Researcher: The target is a tautomerase from Deinococcus: MANIKIYGHKAFLDSSKEVLSEAIHKAVVVALQYPLDKKFHRFLPLEEGYFIHPEDRSEKYLDIEIHMFEGRTESTKRALIEQLFTQLEQVGVTRQNVEVILIETPKVNWGIRGKNGADLALNYKVEV

The starting nanobody, numbered sequentially along its chain, is: EVQLVESGGGLVQAGGSLRLSCVASGITSNLDFMAWYRQPPGNERDWVATIAKKGTLAADSVKGRFTVSRDNAKNTLYLQMNSLEPEDTATYYCWDMRRQIWGQGTLVTVSS

Here is the predicted structure of the unmutated complex.
């Protein structure tokens, strides 16, 4: 399970959200062996003056939070972060403009389609 | 098998225009999330423009001069390049984002 929040400047997100969503999803699919059809993206546009960051970031600055099940190895989490940098760079967002936080939560703390996360049958490995 | 074949490159005077084509054989769906890249001589490959399902995005260096478009009936992606400058000299590549495949490239040379 990967629920993703993408914070960015409104003007940039308004023009780019389709491309950004596809790049971020590709990173998750590659790094986590994640199902192609399980895209849960929330774009959170911030108005001018409401997204403060250092000047060495540009108007393309992204803050990305990925909520996922616990159980991924360190090497898998490192690969996910590197894939995010790689995929976003391929669509014009420099590595300097990307920050990512991975937020792992036990399966029992998830409610998904009327079931507890601990009771779901998954079509991908969590502990990879 | 899916293949991407670029064409339309060549020699053009500064200030001129050129249209590149990328024919995507073996794709039966709409051409979504397709991109143009360019590699100037002796340099790394740089992103130029991407076409999504509903819109397009272009690098700041070509914004207002280059336009990406598609014709799904012909399985063809286009790059319209206007107001060309010597700095636009590069091999231009078509890229399928979802399949992660590249075309072979077409050379554009802009003379001063």
């Amino acid at each position: 399970m990967a629920n993703i929040k993408i914070y960015g400047h409104k003007a940039f997100l308004d023009s780019s959200k389709e491309v950004l969503s596809e790049a971020i999803h590709k990173a998750v699919v590659v790094a986590l062996q994640y199902p192609l059809d399980k895209k849960f993206h929330r774009f959170l546009p911030l108005e001018e003056g409401y997204f403060i960051h250092p000047e060495d970031r540009s108007e393309k600055y992204l803050d990305i939070e990925i909520h996922m099940f616990e159980g991924r190895t360190e090497s898998t989490k490192r690969a996910l972060i590197e894939q995010l940098f790689t995929q976003l760079e391929q669509v014009g967002v420099t590595r300097q403009n990307v920050e990512v936080i991975l937020i792992e939560t036990p399966k029992v703390n998830w409610g998904i389609r009327g079931k507890n996360g601990a009771d779901l049958a998954l079509n991908y490995k969590v502990e990879v | 098998e899916v293949q991407l074949v670029e064409s339309g490159g060549g020699l053009v005077q500064a200030g001129g225009s050129l249209r590149l084509s990328c024919v995507a054989s073996g794709i039966t769906s709409n051409l979504d999330f397709m991109a143009w890249y360019r590699q100037p001589p002796g340099n790394e490959r740089d992103w130029v423009a991407t076409i999504a399902k509903k819109g397009t995005l272009a690098a700041d260096s070509v914004k207002g001069r280059f336009t990406v478009s598609r014709d799904n009936a012909k399985n063809t992606l286009y790059l319209q390049m206007n107001s060309l400058e010597p700095e636009d000299t590069a091999t231009y590549y078509c890229w399928d984002m979802r399949r992660q495949i590249w075309g072979q490239g077409t050379l554009v040379t802009v003379s001063s």

Modeller: Structures and binding outcomes alike are computed here, not measured.

Researcher: What does K54R+R98T do to the nanobody?

Modeller: Predicted affinity is lower. In the starting design, K54 in CDR2 lies against target E18 and makes a backbone hydrogen bond with it, while R98 in CDR3 forms a salt bridge with target E22. The variant has no reliable pose. Threonine cannot keep that charge pair, which may matter, but the two replacements cannot be judged separately.

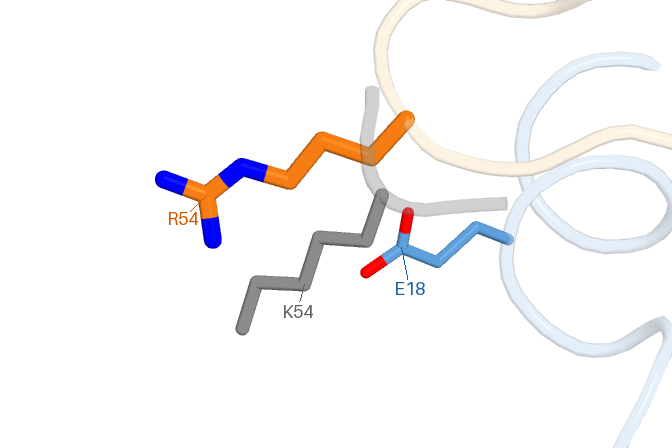
K54R beside target E18, with the old side chain in gray, the new one in orange and target residues in blue. Throughout, dashed lines are the polar contacts of just the one model drawn; the text counts only contacts that most of the models share.

Researcher: What about S29D in CDR1?

Modeller: It is predicted to be neutral. Neither serine nor aspartate keeps a steady contact with the target, so the added charge apparently has no partner. The starting design remains the current lead.

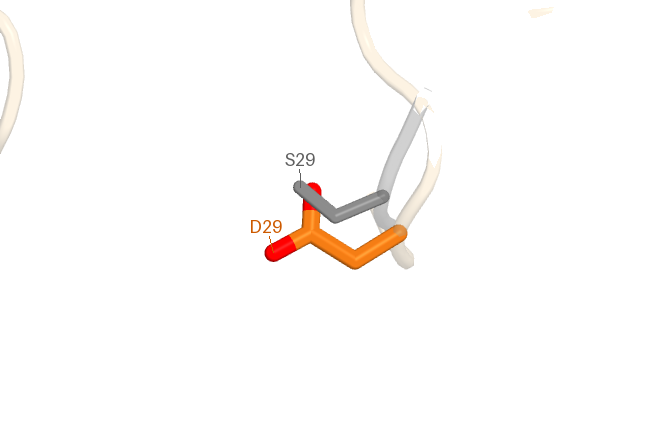
S29D, with no target residue near enough to draw.

Researcher: And G55S in CDR2?

Modeller: This variant comes out ahead in the prediction and becomes the current lead. Glycine only grazes target E18, whereas serine hydrogen-bonds to it through both side-chain and backbone contacts. A small hydroxyl group plausibly suits this acidic spot. Elsewhere, binder L57 gains contact with target S16 and binder D60 pairs with target K60, though binder F33 leaves target V19.

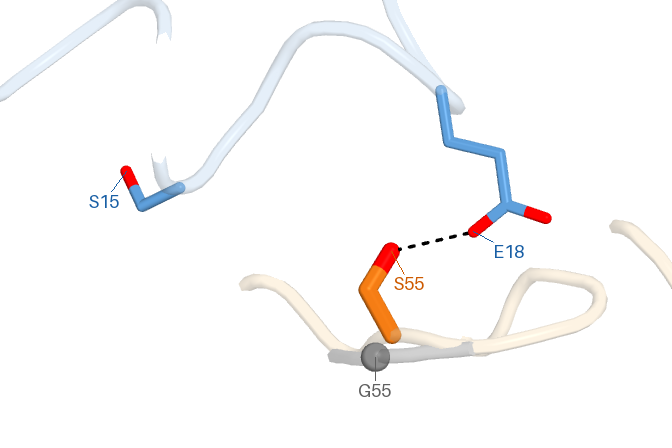
G55S with target S15 and E18.

Researcher: How does R98Y fare on that background?

Modeller: Predicted binding is reduced, so arginine stays. Tyrosine keeps the backbone hydrogen bond to target K26, but trades the salt bridge with target E22 for a hydrogen bond. Binder F33 also loses its packing on target E18, and binder M97 its packing on E22. In this setting, the ring seems to offer too little in return.

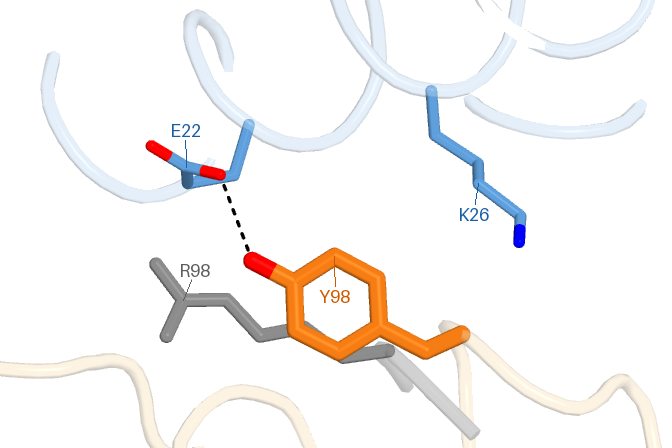
R98Y with target E22 and K26.

Researcher: Does T28D in CDR1 change anything?

Modeller: Predicted binding is essentially unchanged, and the replacement is not kept. Like its neighbour at 29, this position makes no lasting contact with the target before or after.

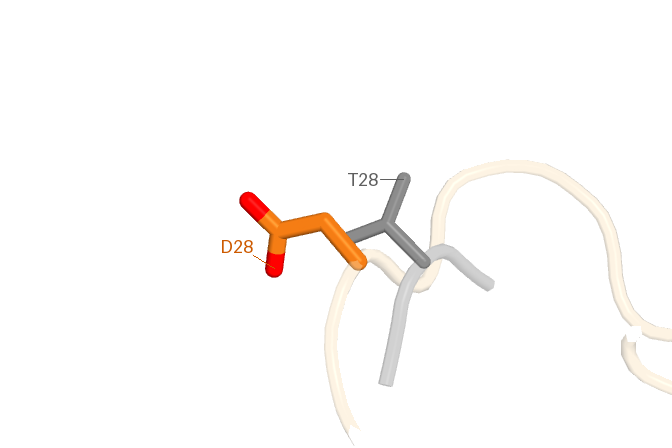
T28D, with no target residue within drawing range.

Researcher: What happens with M97V in CDR3?

Modeller: It is predicted to be strongly deleterious. Methionine lies across E22 and A23 on a target helix, and with valine no dependable pose emerges. Both are hydrophobic, but valine is short and branches next to the backbone, so it probably cannot match methionine's flexible reach. M97 stays.

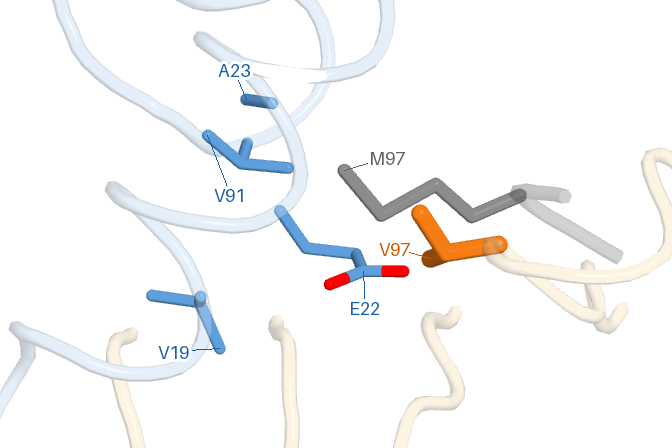
M97V with target V19, E22, A23 and V91.

Researcher: Take F33M+L57F, in CDR1 and CDR2.

Modeller: The pair comes out far behind in the prediction, and the pose shifts. M33 keeps phenylalanine's contacts with target E18 and E22 and adds V19. F57 sits on target V91 and G92, whereas leucine touched S16. Framework W47 of the binder loses those same two residues, and the hydrogen bonds around target Q90 rearrange. The new ring may be displacing W47, although neither replacement is isolated here. Both are dropped.

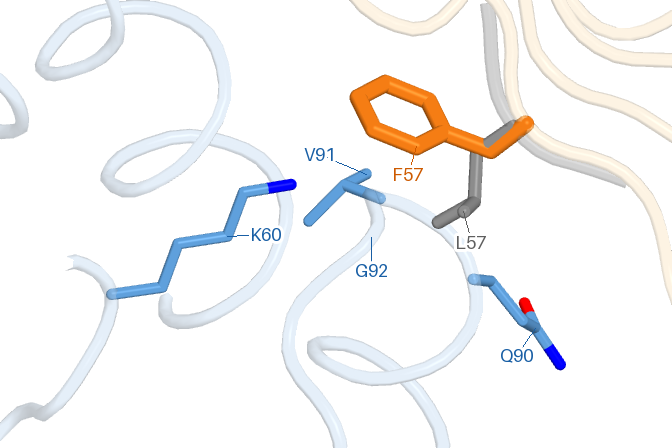
L57F with target K60, Q90, V91 and G92, the old binder laid onto the new pose.

Researcher: What is the result of Q100E in CDR3?

Modeller: Predicted affinity is higher. Glutamine already rests against target K26, and glutamate keeps that contact while adding a salt bridge. The side chains have nearly the same shape, so the likely gain is a negative charge placed against the lysine. The current lead now carries G55S+Q100E.

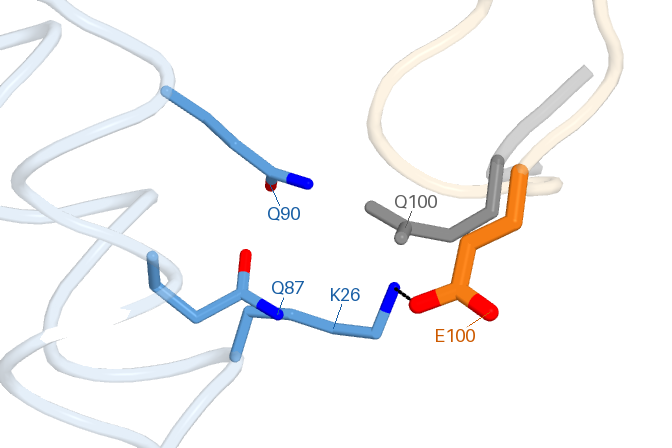
Q100E with target K26, Q87 and Q90.

Researcher: How about L57Y+M97I?

Modeller: Together they are predicted to impair binding severely. In the current lead, L57 touches target S16 and V19, while M97 covers target E22 and A23 and makes a backbone hydrogen bond with K26. No trustworthy pose is found for the variant. Isoleucine branches early like valine, and tyrosine is much bulkier than leucine, so either could be responsible. Neither is kept.

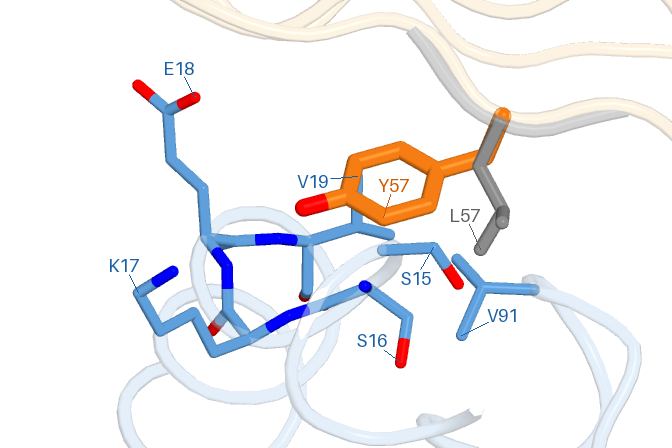
L57Y with target S15, S16, K17, E18, V19 and V91, the variant laid onto the earlier design's pose.

Researcher: And A52V+R98Y?

Modeller: Predicted binding is improved, and both join the current lead. In CDR2, alanine touched target E18, while the larger valine settles on V19 and E22. Y98 gives up arginine's salt bridge but hydrogen-bonds to E22 and packs against target E22, K26 and L36. Binder W47 gains a hydrogen bond to the backbone of target Q90, while binder K54 and S55 lose their backbone bonds with E18.

R98Y came out behind earlier, without this broad packing. V52, E100 or both may help the ring settle, but this variant cannot divide the credit.

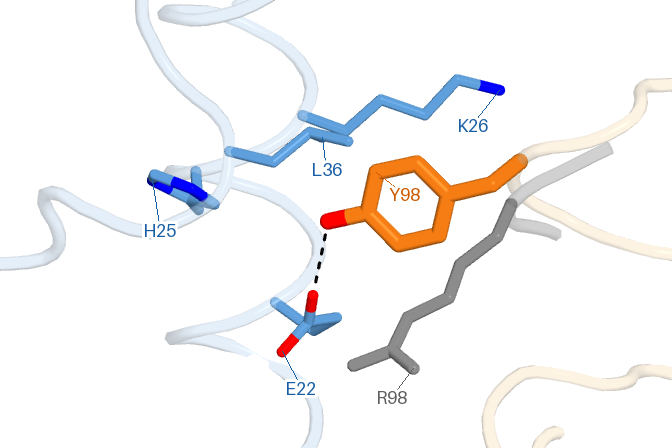
R98Y with target E22, H25, K26 and L36.

Researcher: What does M97G do?

Modeller: Predicted affinity is much lower, so methionine is retained. Glycine preserves the backbone hydrogen bond with target K26 but loses the packing on E22 and K26. Binder Y98 also comes away from K26, and W47 loses its bond to target Q90. As with valine, the result suggests that this position needs a long side chain.

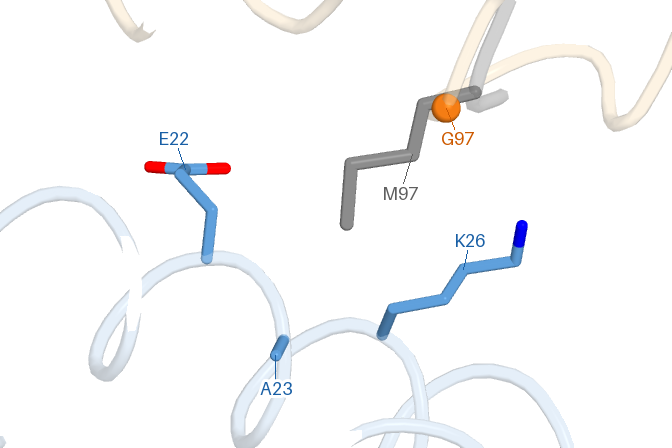
M97G with target E22, A23 and K26.

Researcher: Suppose position 98 goes back, with Y98R?

Modeller: The reversal falls far behind in the prediction. Tyrosine's contacts with target E22, K26 and L36 give way to a complex with no convincing pose. This isolates position 98: with V52 and E100 present, tyrosine is strongly favored and stays, although arginine was preferred without them. The best side chain evidently depends on its surroundings.

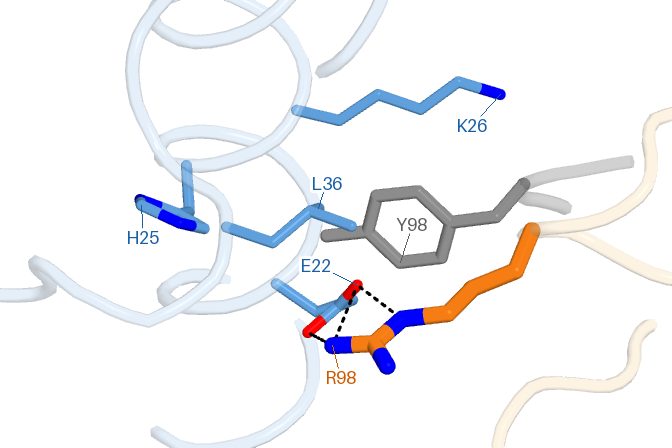
Y98R with target E22, H25, K26 and L36.

Researcher: What about T56E in CDR2?

Modeller: It is predicted to be deleterious and is not adopted. Both side chains only brush target S15 and V19, so the new charge finds no partner. Further away, binder M97 loses its packing on target E22 and K26, while F33 gains target A23. The local contacts do not explain why.

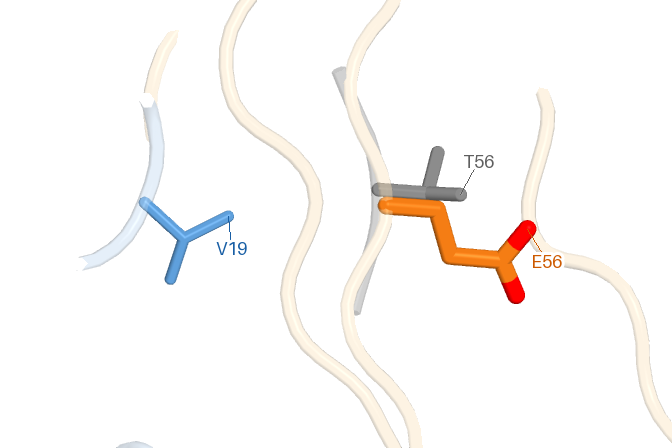
T56E beside target V19.

Researcher: How does F33N+V52N compare?

Modeller: Predicted binding is sharply reduced. N33 still touches target E22, as phenylalanine did, and position 52 moves from target V19 and E22 to E18 and V19. Contact persists, but two hydrophobic side chains have become polar amides with no new hydrogen bond to the target. Burying them is probably costly, though the share of each is unknown. The current lead stands.

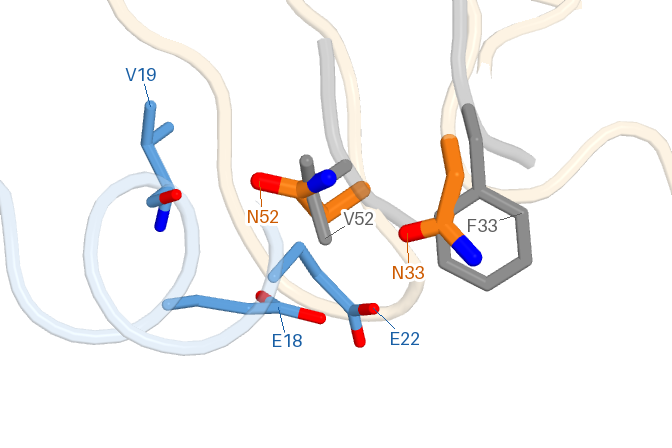
V52N and F33N with target E18, V19 and E22.

Researcher: And L57I on its own?

Modeller: It is predicted to impair binding greatly, so leucine stays. Isoleucine keeps target V19 but exchanges S16 for F12, and binder Y98 loses its packing on target E22. The two residues are isomers, which points to shape as the issue, although these modest contact changes hardly account for so large a drop.

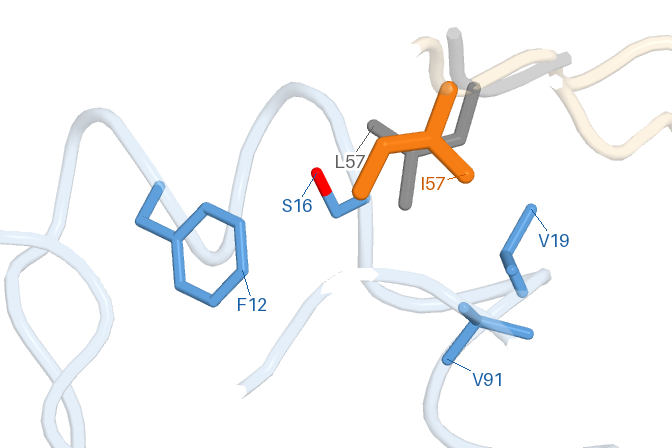
L57I with target F12, S16, V19 and V91.

Researcher: What does Y98S give?

Modeller: Much lower predicted affinity, with no credible pose, and it is not kept. Serine retains a hydroxyl but lacks the ring that spans target E22, K26 and L36. Position 98 appears to need reach and packing surface as well as a polar group.

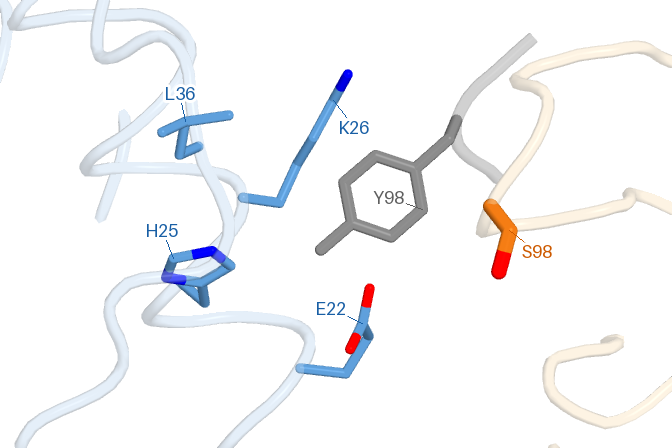
Y98S with target E22, H25, K26 and L36.

Researcher: Which design is best overall?

Modeller: The one carrying A52V+G55S+R98Y+Q100E. It comes out far ahead of the start in the prediction, with moderate confidence in the modelled interface.

Its sequence is: EVQLVESGGGLVQAGGSLRLSCVASGITSNLDFMAWYRQPPGNERDWVATIVKKSTLAADSVKGRFTVSRDNAKNTLYLQMNSLEPEDTATYYCWDMYREIWGQGTLVTVSS

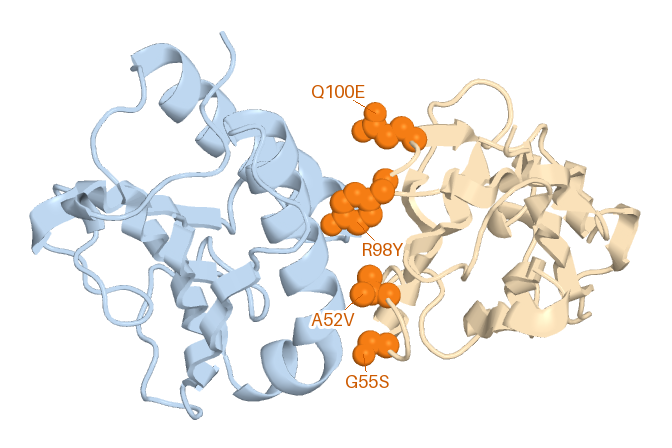
The final complex, with the target in pale blue, the binder in pale orange and side chains that differ from the start as orange spheres.

Researcher: What does this target want from a binder?

Modeller: The predictions favor close packing along the target helix bearing S16, E18, V19, E22 and K26, supported by a few well-placed polar groups. In the binder's CDR3, that means a long, flexible methionine at 97 and an acid at 100 facing target K26. Tyrosine at 98 hydrogen-bonds to target E22 and reaches L36, but it is favored only in the design that also has V52 and E100.

In CDR2, they favor a small serine at 55 beside target E18 and leucine at 57 against S16 and V19. Hydrophobic F33 and V52 are preferred, as a pair, to asparagines. Framework W47 covers target Q90, V91 and G92, and binder D60 pairs with target K60, though neither was varied.

The predictions argue against shortening 97 or 98, reshaping 57 and putting glutamate at 56. Acids at 28 or 29, which have no steady target contact, bring no predicted gain.